# Side-chain choices in a minibinder for the hemocin immunity protein

The target is the hemocin immunity protein from Acinetobacter, or possibly one domain of it: MAHPSLGPHEGKELELMLQNKKELALFYTDSEVPDAFKPYLKSGRLHCKTIKYDLFLKGLDGKMYQVIHYIISQQPESKNVLRFVEVLAEIKQKGFCPNLEREVGRLLGYDDKDIEYYIQHYQNNHPNK

The starting design is a 67-residue minibinder: SPNRKKYLVRVKRKDTGKSFVLRVNDEELKEALAKYRGEPEKYDVRVFLTKGLSEDTIDRARRALGR

Here is the predicted structure of the unmutated complex.
Amino acid sequence: MAHPSLGPHEGKELELMLQNKKELALFYTDSEVPDAFKPYLKSGRLHCKTIKYDLFLKGLDGKMYQVIHYIISQQPESKNVLRFVEVLAEIKQKGFCPNLEREVGRLLGYDDKDIEYYIQHYQNNHPNK
Amino acid sequence: SPNRKKYLVRVKRKDTGKSFVLRVNDEELKEALAKYRGEPEKYDVRVFLTKGLSEDTIDRARRALGR
Repeated sequence: MAHPSLGPHEGKELELMLQNKKELALFYTDSEVPDAFKPYLKSGRLHCKTIKYDLFLKGLDGKMYQVIHYIISQQPESKNVLRFVEVLAEIKQKGFCPNLEREVGRLLGYDDKDIEYYIQHYQNNHPNK
Repeated sequence: SPNRKKYLVRVKRKDTGKSFVLRVNDEELKEALAKYRGEPEKYDVRVFLTKGLSEDTIDRARRALGR
């Protein structure tokens, strides 16, 4: 794992979800969900819930890009998906909160060790936590 | 000023769709572009301007572009 922000499931989210070992995936993109997911989104095996933020960034190319989160799941209205949306919204309002980050990590299926590693990395790189 | 960190560089891995973000000045931008756009099969690179954004907005953007 080259960068802490990429998470412990980087590169294997689709595989884990198809094996029913992971319920949710989150992607941070300004344009699209990874191509490997597209056949499963078209078939309905996986679903994508899109959260569009009121945050637009000007690119060096002169274009404006909306910041978007994509939540991939097998059951788009499950308790876990609904809770995940709530937690993300609460983090957006409150900022960094270790307990909310732990909840995000658990919902994404991460082990506690990986969750604490991310929290420590964030705190080390953002002194105004 | 050439030393002001006026760019966000979002680096997305094409095979996984995961991203990280660098905040850079002019010289660091050149280095990041050489490194990551030098491997276009691996990385998709987008550069955003920080001009006119508060530090809080920049921090929120970094987190929202790559967790």

Every structure and binding effect described here is inferred by computation rather than observed in an experiment.

The site has several parts. Binder strands 1 and 2 and the loop between them face an acidic patch around target E10 and E13. Binder strand 3 pairs with the target backbone at K58 and L60. Binder helix 2 and the tail that follows it lie against target L57, H69, E101 and Y122. Each mutant is made from, and compared with, the best design so far, called the current lead.

## Strand 3 and its pairing with the target

The first mutation is V47A. Binder V47 makes a main-chain hydrogen bond with target L60 and rests against that residue. With V47A, the binder is predicted to hold the target about as firmly, so the starting design remains the current lead. Alanine keeps both interactions, and binder Y7 and L29 now reach target L60 too. The backbone pairing apparently has little need of valine's extra bulk.

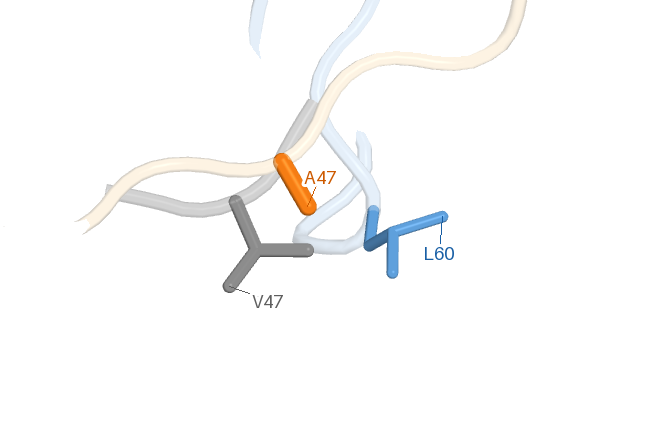
V47A beside target L60, with the old side chain in gray, the new one in orange and the target in blue. Each close-up shows one of several predicted models, with close polar atoms joined by dashes; the text goes by what most predictions agree on, which may be fewer bonds.

Next door, R46S replaces an arginine that forms a salt bridge with target D30 and lies against target Y65. Binding drops sharply, per the model. The mutant cannot be placed reliably on the target, so its contacts are unknown. Serine is short and uncharged, and probably can replace neither the ion pair nor the packing.

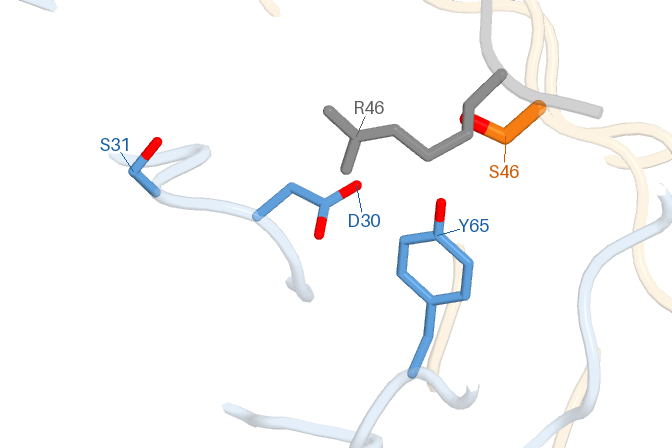
R46S with target D30, S31 and Y65.

## The loop after strand 1 and the tail

T16K changes a loop threonine that hydrogen-bonds to target E10 and nestles against E10 and G11. The prediction is a probable impairment. Lysine still touches target E10, but the hydrogen bond is gone, as is the salt bridge from binder R13 to that glutamate. A positive charge near an acid is no guarantee of a gain: here the longer side chain seems to disturb an existing polar network.

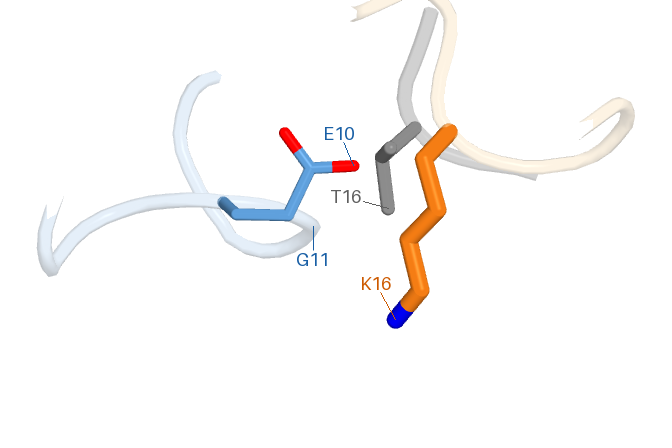
T16K with target E10 and G11.

In the tail, G66W puts tryptophan in place of a glycine that only grazes target S5 and Y28. With G66W in place, predicted binding falls. The indole makes scant contact with target L26, L108 and Y118, and the binder shifts, losing the salt bridges from its R10 and R13. The ring likely displaces the binder without finding a snug seat of its own.

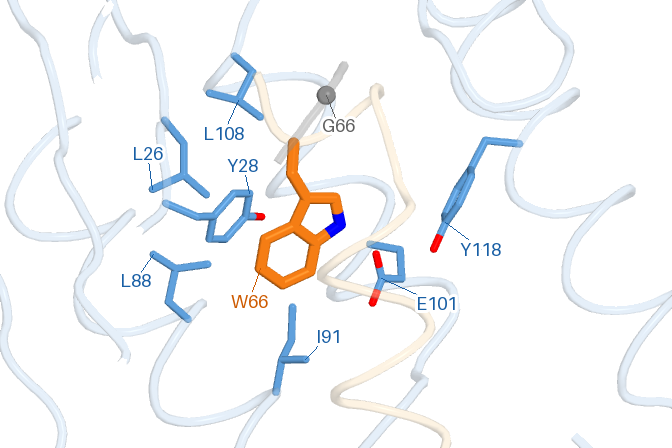
G66W, with the old binder overlaid on the new pose, near target L26, Y28, L108 and Y118.

## Side chains of strands 3 and 2

F48W enlarges a strand 3 phenylalanine that sits against target L57 and Y65. For computed binding, F48W is strongly detrimental. No dependable bound arrangement emerges. Because the binder residues on either side are tied to the target backbone, there may be little freedom to make room for a larger ring.

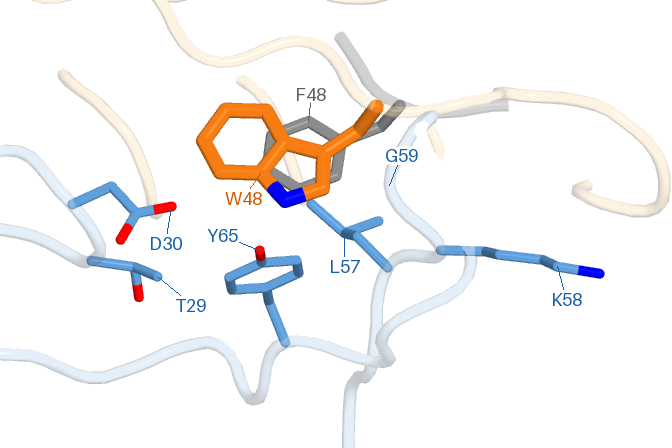
F48W with target L57, K58, G59 and Y65.

K18I alters a well-connected residue on strand 2. Binder K18 lies along target L6, E10 and F27, forms a salt bridge with target E13 and hydrogen-bonds to the backbone of target L26. With K18I, the binder is expected to hold the target far less firmly. Its position on the target becomes uncertain. Isoleucine offers hydrocarbon but no polar tip, which plausibly accounts for the loss.

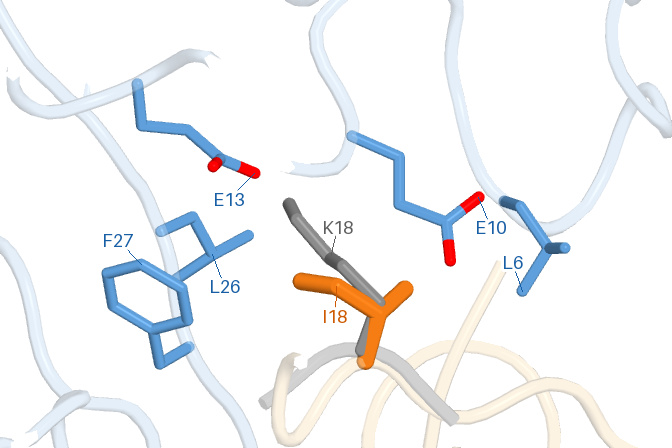
K18I with target L6, E10, E13, L26 and F27.

K18Y exchanges the same lysine, the partner of target E13 and L26, for an aromatic residue. Binding drops, per the model, though less than with isoleucine. Tyrosine contacts target E10 and F27 and hydrogen-bonds to E13, but lacks the salt bridge and the backbone bond. Its hydroxyl appears to be only a partial substitute for the charged amine.

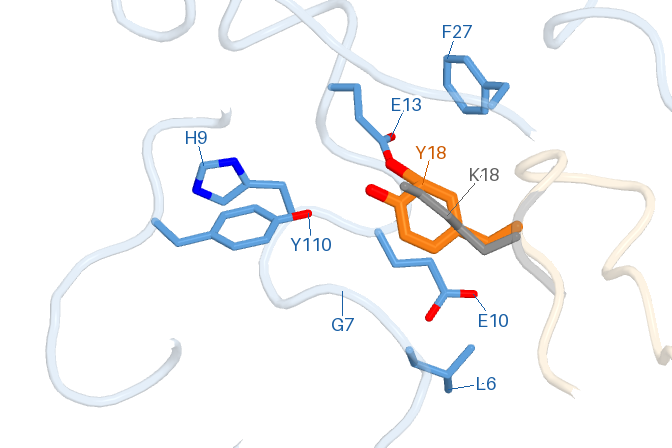
K18Y with target L6, E10, E13 and F27.

## The surfaces around target F96 and F27

On helix 2, R63L replaces an arginine that pairs with target E101 and leans on target Y122. The computed result is a probable improvement, and this mutant becomes the current lead. Leucine gives up the salt bridge and settles among target I91, G95, F96 and Y122. Covering this largely nonpolar surface is probably worth more than the ion pair, whose charges must shed water to meet.

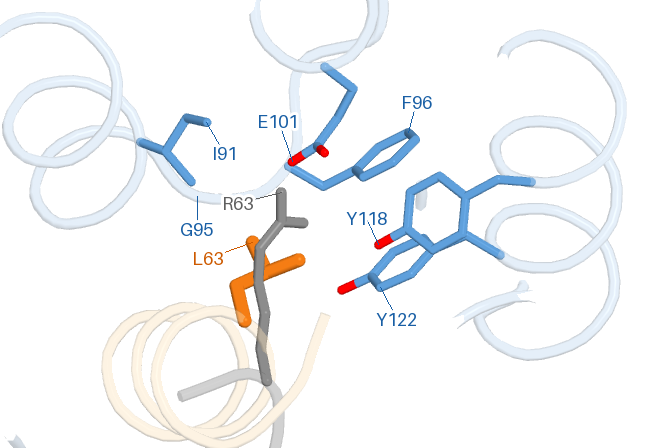
R63L with target I91, G95, F96, E101 and Y122.

G17Y adds a side chain on strand 2, where glycine only brushes target F27 and S31. With G17Y in place, modelled binding rises, and the current lead now carries both G17Y and R63L. Tyrosine spreads over target F27, S31, E32, V33 and P34. The gain likely comes from burying surface that glycine leaves uncovered, with no existing contact sacrificed.

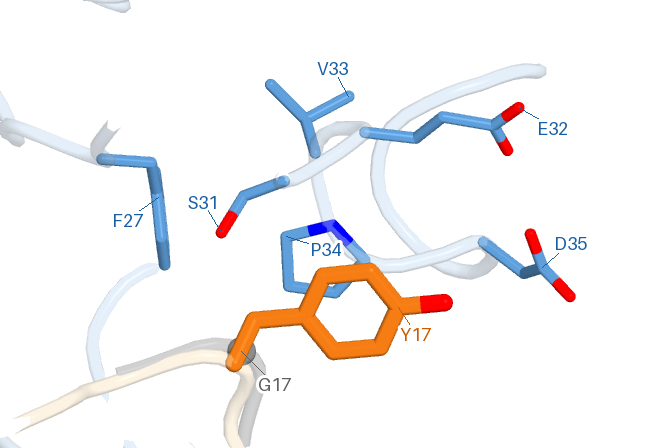
G17Y with target F27, S31, E32, V33 and P34.

## Helix 2 and the neighbouring strands

The next mutant combines F48E and L63M. Binder F48 contacts target L57 and Y65, while binder L63 contacts target G95, F96 and Y122. For predicted binding, the pair is severely detrimental. There is no trustworthy model of the complex to inspect. A carboxylate at the nonpolar site of binder F48 is a reasonable suspect, given that position's sensitivity to tryptophan, but methionine's share cannot be separated out.

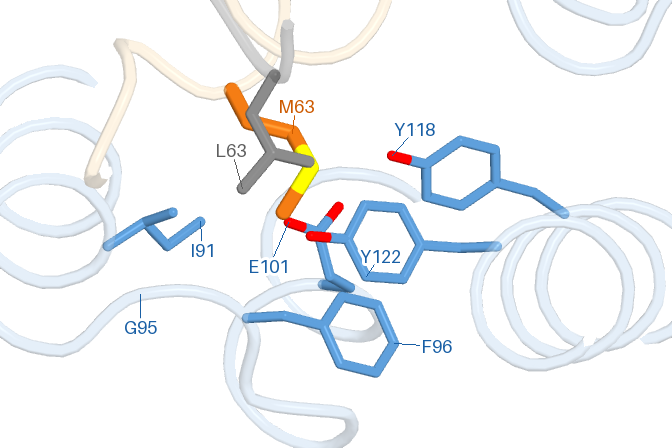
L63M with target I91, G95, F96 and Y122.

R13Y and L63I also come together. Binder R13, on strand 1, forms a salt bridge with target E10, and binder L63 covers the patch at target F96. With both mutations, the binder is predicted to hold the target much less firmly. Isoleucine keeps leucine's partners, whereas tyrosine hardly reaches target E10, and binder K18 and F20 lose some packing. This suggests trouble at the acidic patch, although neither mutation is tested alone.

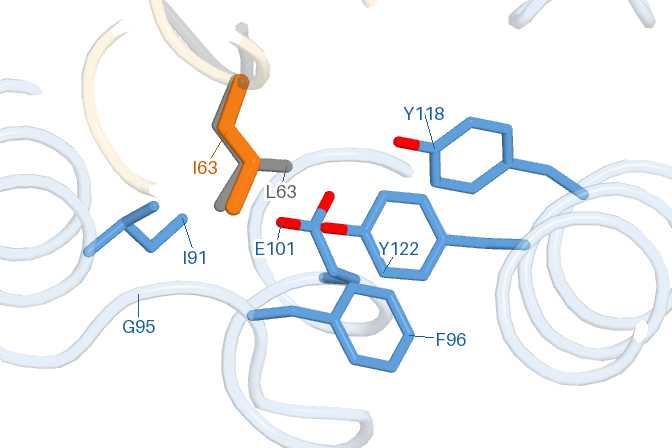
L63I with target G95, F96 and Y122.

A64T modifies a helix 2 alanine whose backbone hydrogen-bonds to target H69. Binding holds roughly steady, per the model, and the mutation is not carried forward. Threonine keeps that bond and adds contact with target H69 and K92, while binder R67 loses contact with target Y118. The gains and losses may simply cancel.

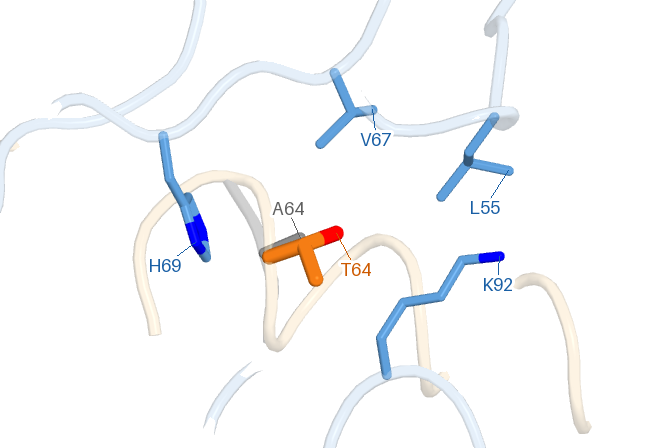
A64T with target L55, V67, H69 and K92.

R60W and G66S change the helix and tail together. In the current lead, binder R60 lies against target K92 and Q93 and hydrogen-bonds to their backbone, while binder G66 skims target S5 and Y28. The prediction is a probable improvement, and both mutations join the current lead.

Tryptophan fits against target Y53, H69, I91 and K92, and serine meets target S5. Binder K18 and S19 gain contacts with target Y28, although binder L49, L63 and L65 give up some packing. Burial of the indole may help, and serine may suit a tail position where tryptophan seems too large, but the credit belongs to the pair.

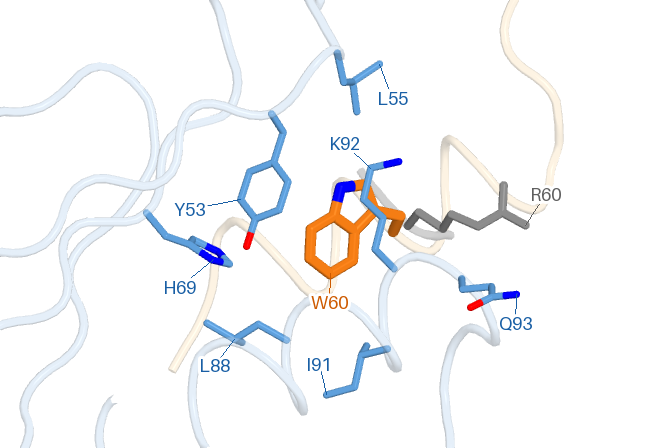
R60W with target Y53, H69, I91, K92 and Q93.

W60V with L65Y shrinks the tryptophan that contacts target Y53, H69, I91 and K92, and enlarges a leucine that now touches target T29. With these in place, computed binding falls steeply. Valine reaches only target L55, tyrosine lies against target D30, and the binder shifts, breaking the salt bridge between its R13 and target E10. Lost aromatic packing, added bulk at binder position 65, or both could be responsible.

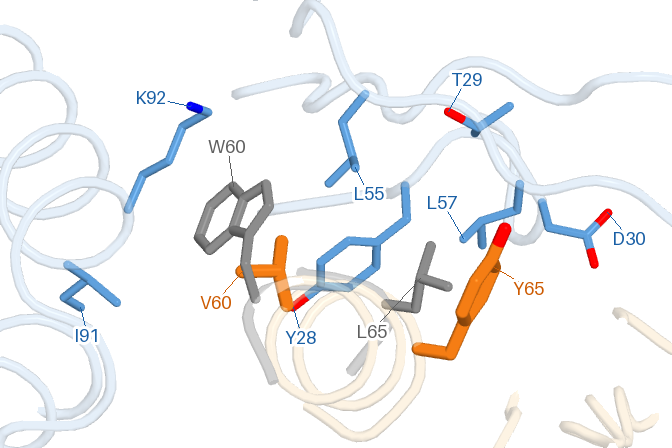
W60V and L65Y with target T29, D30, L55, I91 and K92.

## The salt bridges to target E13 and K129

K18R keeps the positive charge of the lysine that bonds to target E13 and the L26 backbone, and that now also touches target Y28. For modelled binding, K18R is detrimental. Arginine retains both polar interactions but not the Y28 contact, and binder R67 loses its backbone hydrogen bonds to target S5 and Y110. Taken with isoleucine and tyrosine, this suggests that the site favors lysine's slender shape as well as its charge.

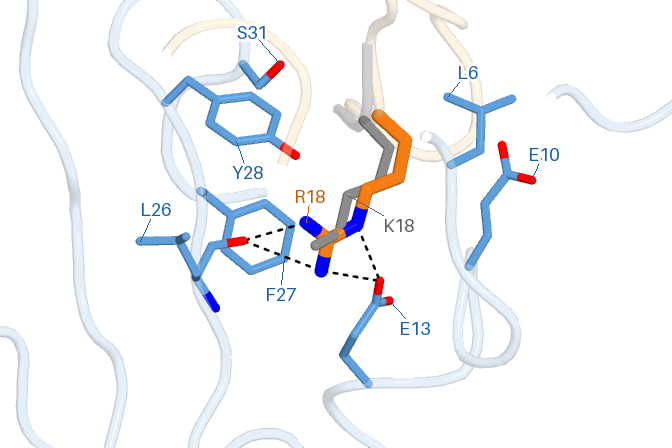
K18R with target E10, E13, L26, F27 and Y28.

On helix 2, D59P replaces an aspartate that forms a salt bridge with target K129. Binding drops a long way, per the model. Proline touches target Y122, but the ion pair is gone, as are distant contacts from binder R13 to target E10 and from binder Y17 to target V33. Proline restricts the backbone and lacks an amide hydrogen, so it may alter the helix and how the whole binder sits.

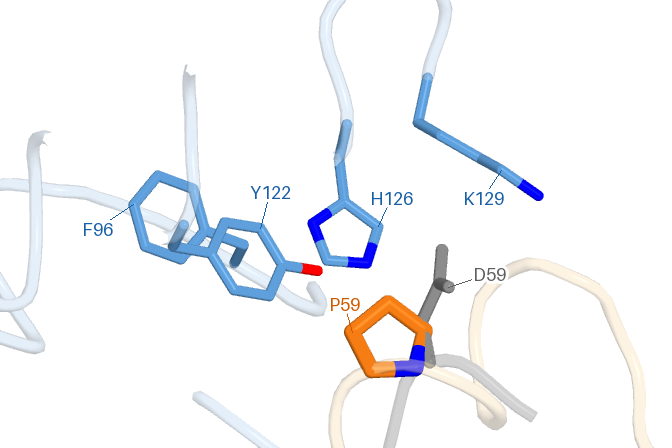
D59P with target F96, Y122, H126 and K129.

## The whole interface

The best design of the series carries G17Y, R60W, R63L and G66S, and is predicted to bind far better than the start, with a confidently modelled interface.

Its sequence is: SPNRKKYLVRVKRKDTYKSFVLRVNDEELKEALAKYRGEPEKYDVRVFLTKGLSEDTIDWARLALSR

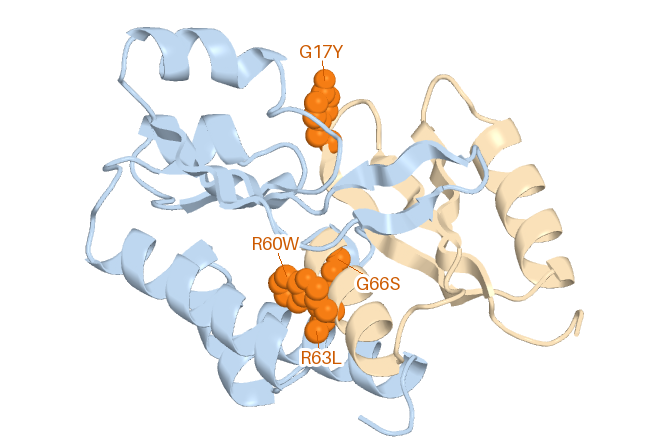
The final complex, with the target in pale blue, the binder in pale orange and the side chains that differ from the start as orange spheres.

The predictions favor a binder that keeps its polar anchors while covering the nonpolar surfaces beside them. At target E10 and E13, that means binder R13, a compact hydrogen-bonding T16, and lysine in particular at position 18. Along strand 3, it means backbone pairing through positions 47 and 49, arginine at 46 for target D30, and phenylalanine at 48 for target L57 and Y65.

Around those anchors, the models prefer tyrosine at binder position 17, beside target F27 and P34, and leucine at 63, against target F96 and Y122. They also favor tryptophan at binder position 60 in combination with a small serine at 66. Positions 47 and 64 tolerate the modest changes tried.

The predictions argue against removing the anchoring charges, lysine at 16, tryptophan at 48 or 66, and proline at 59. Added bulk appears to help where the target offers open surface and the binder's anchors can stay in place.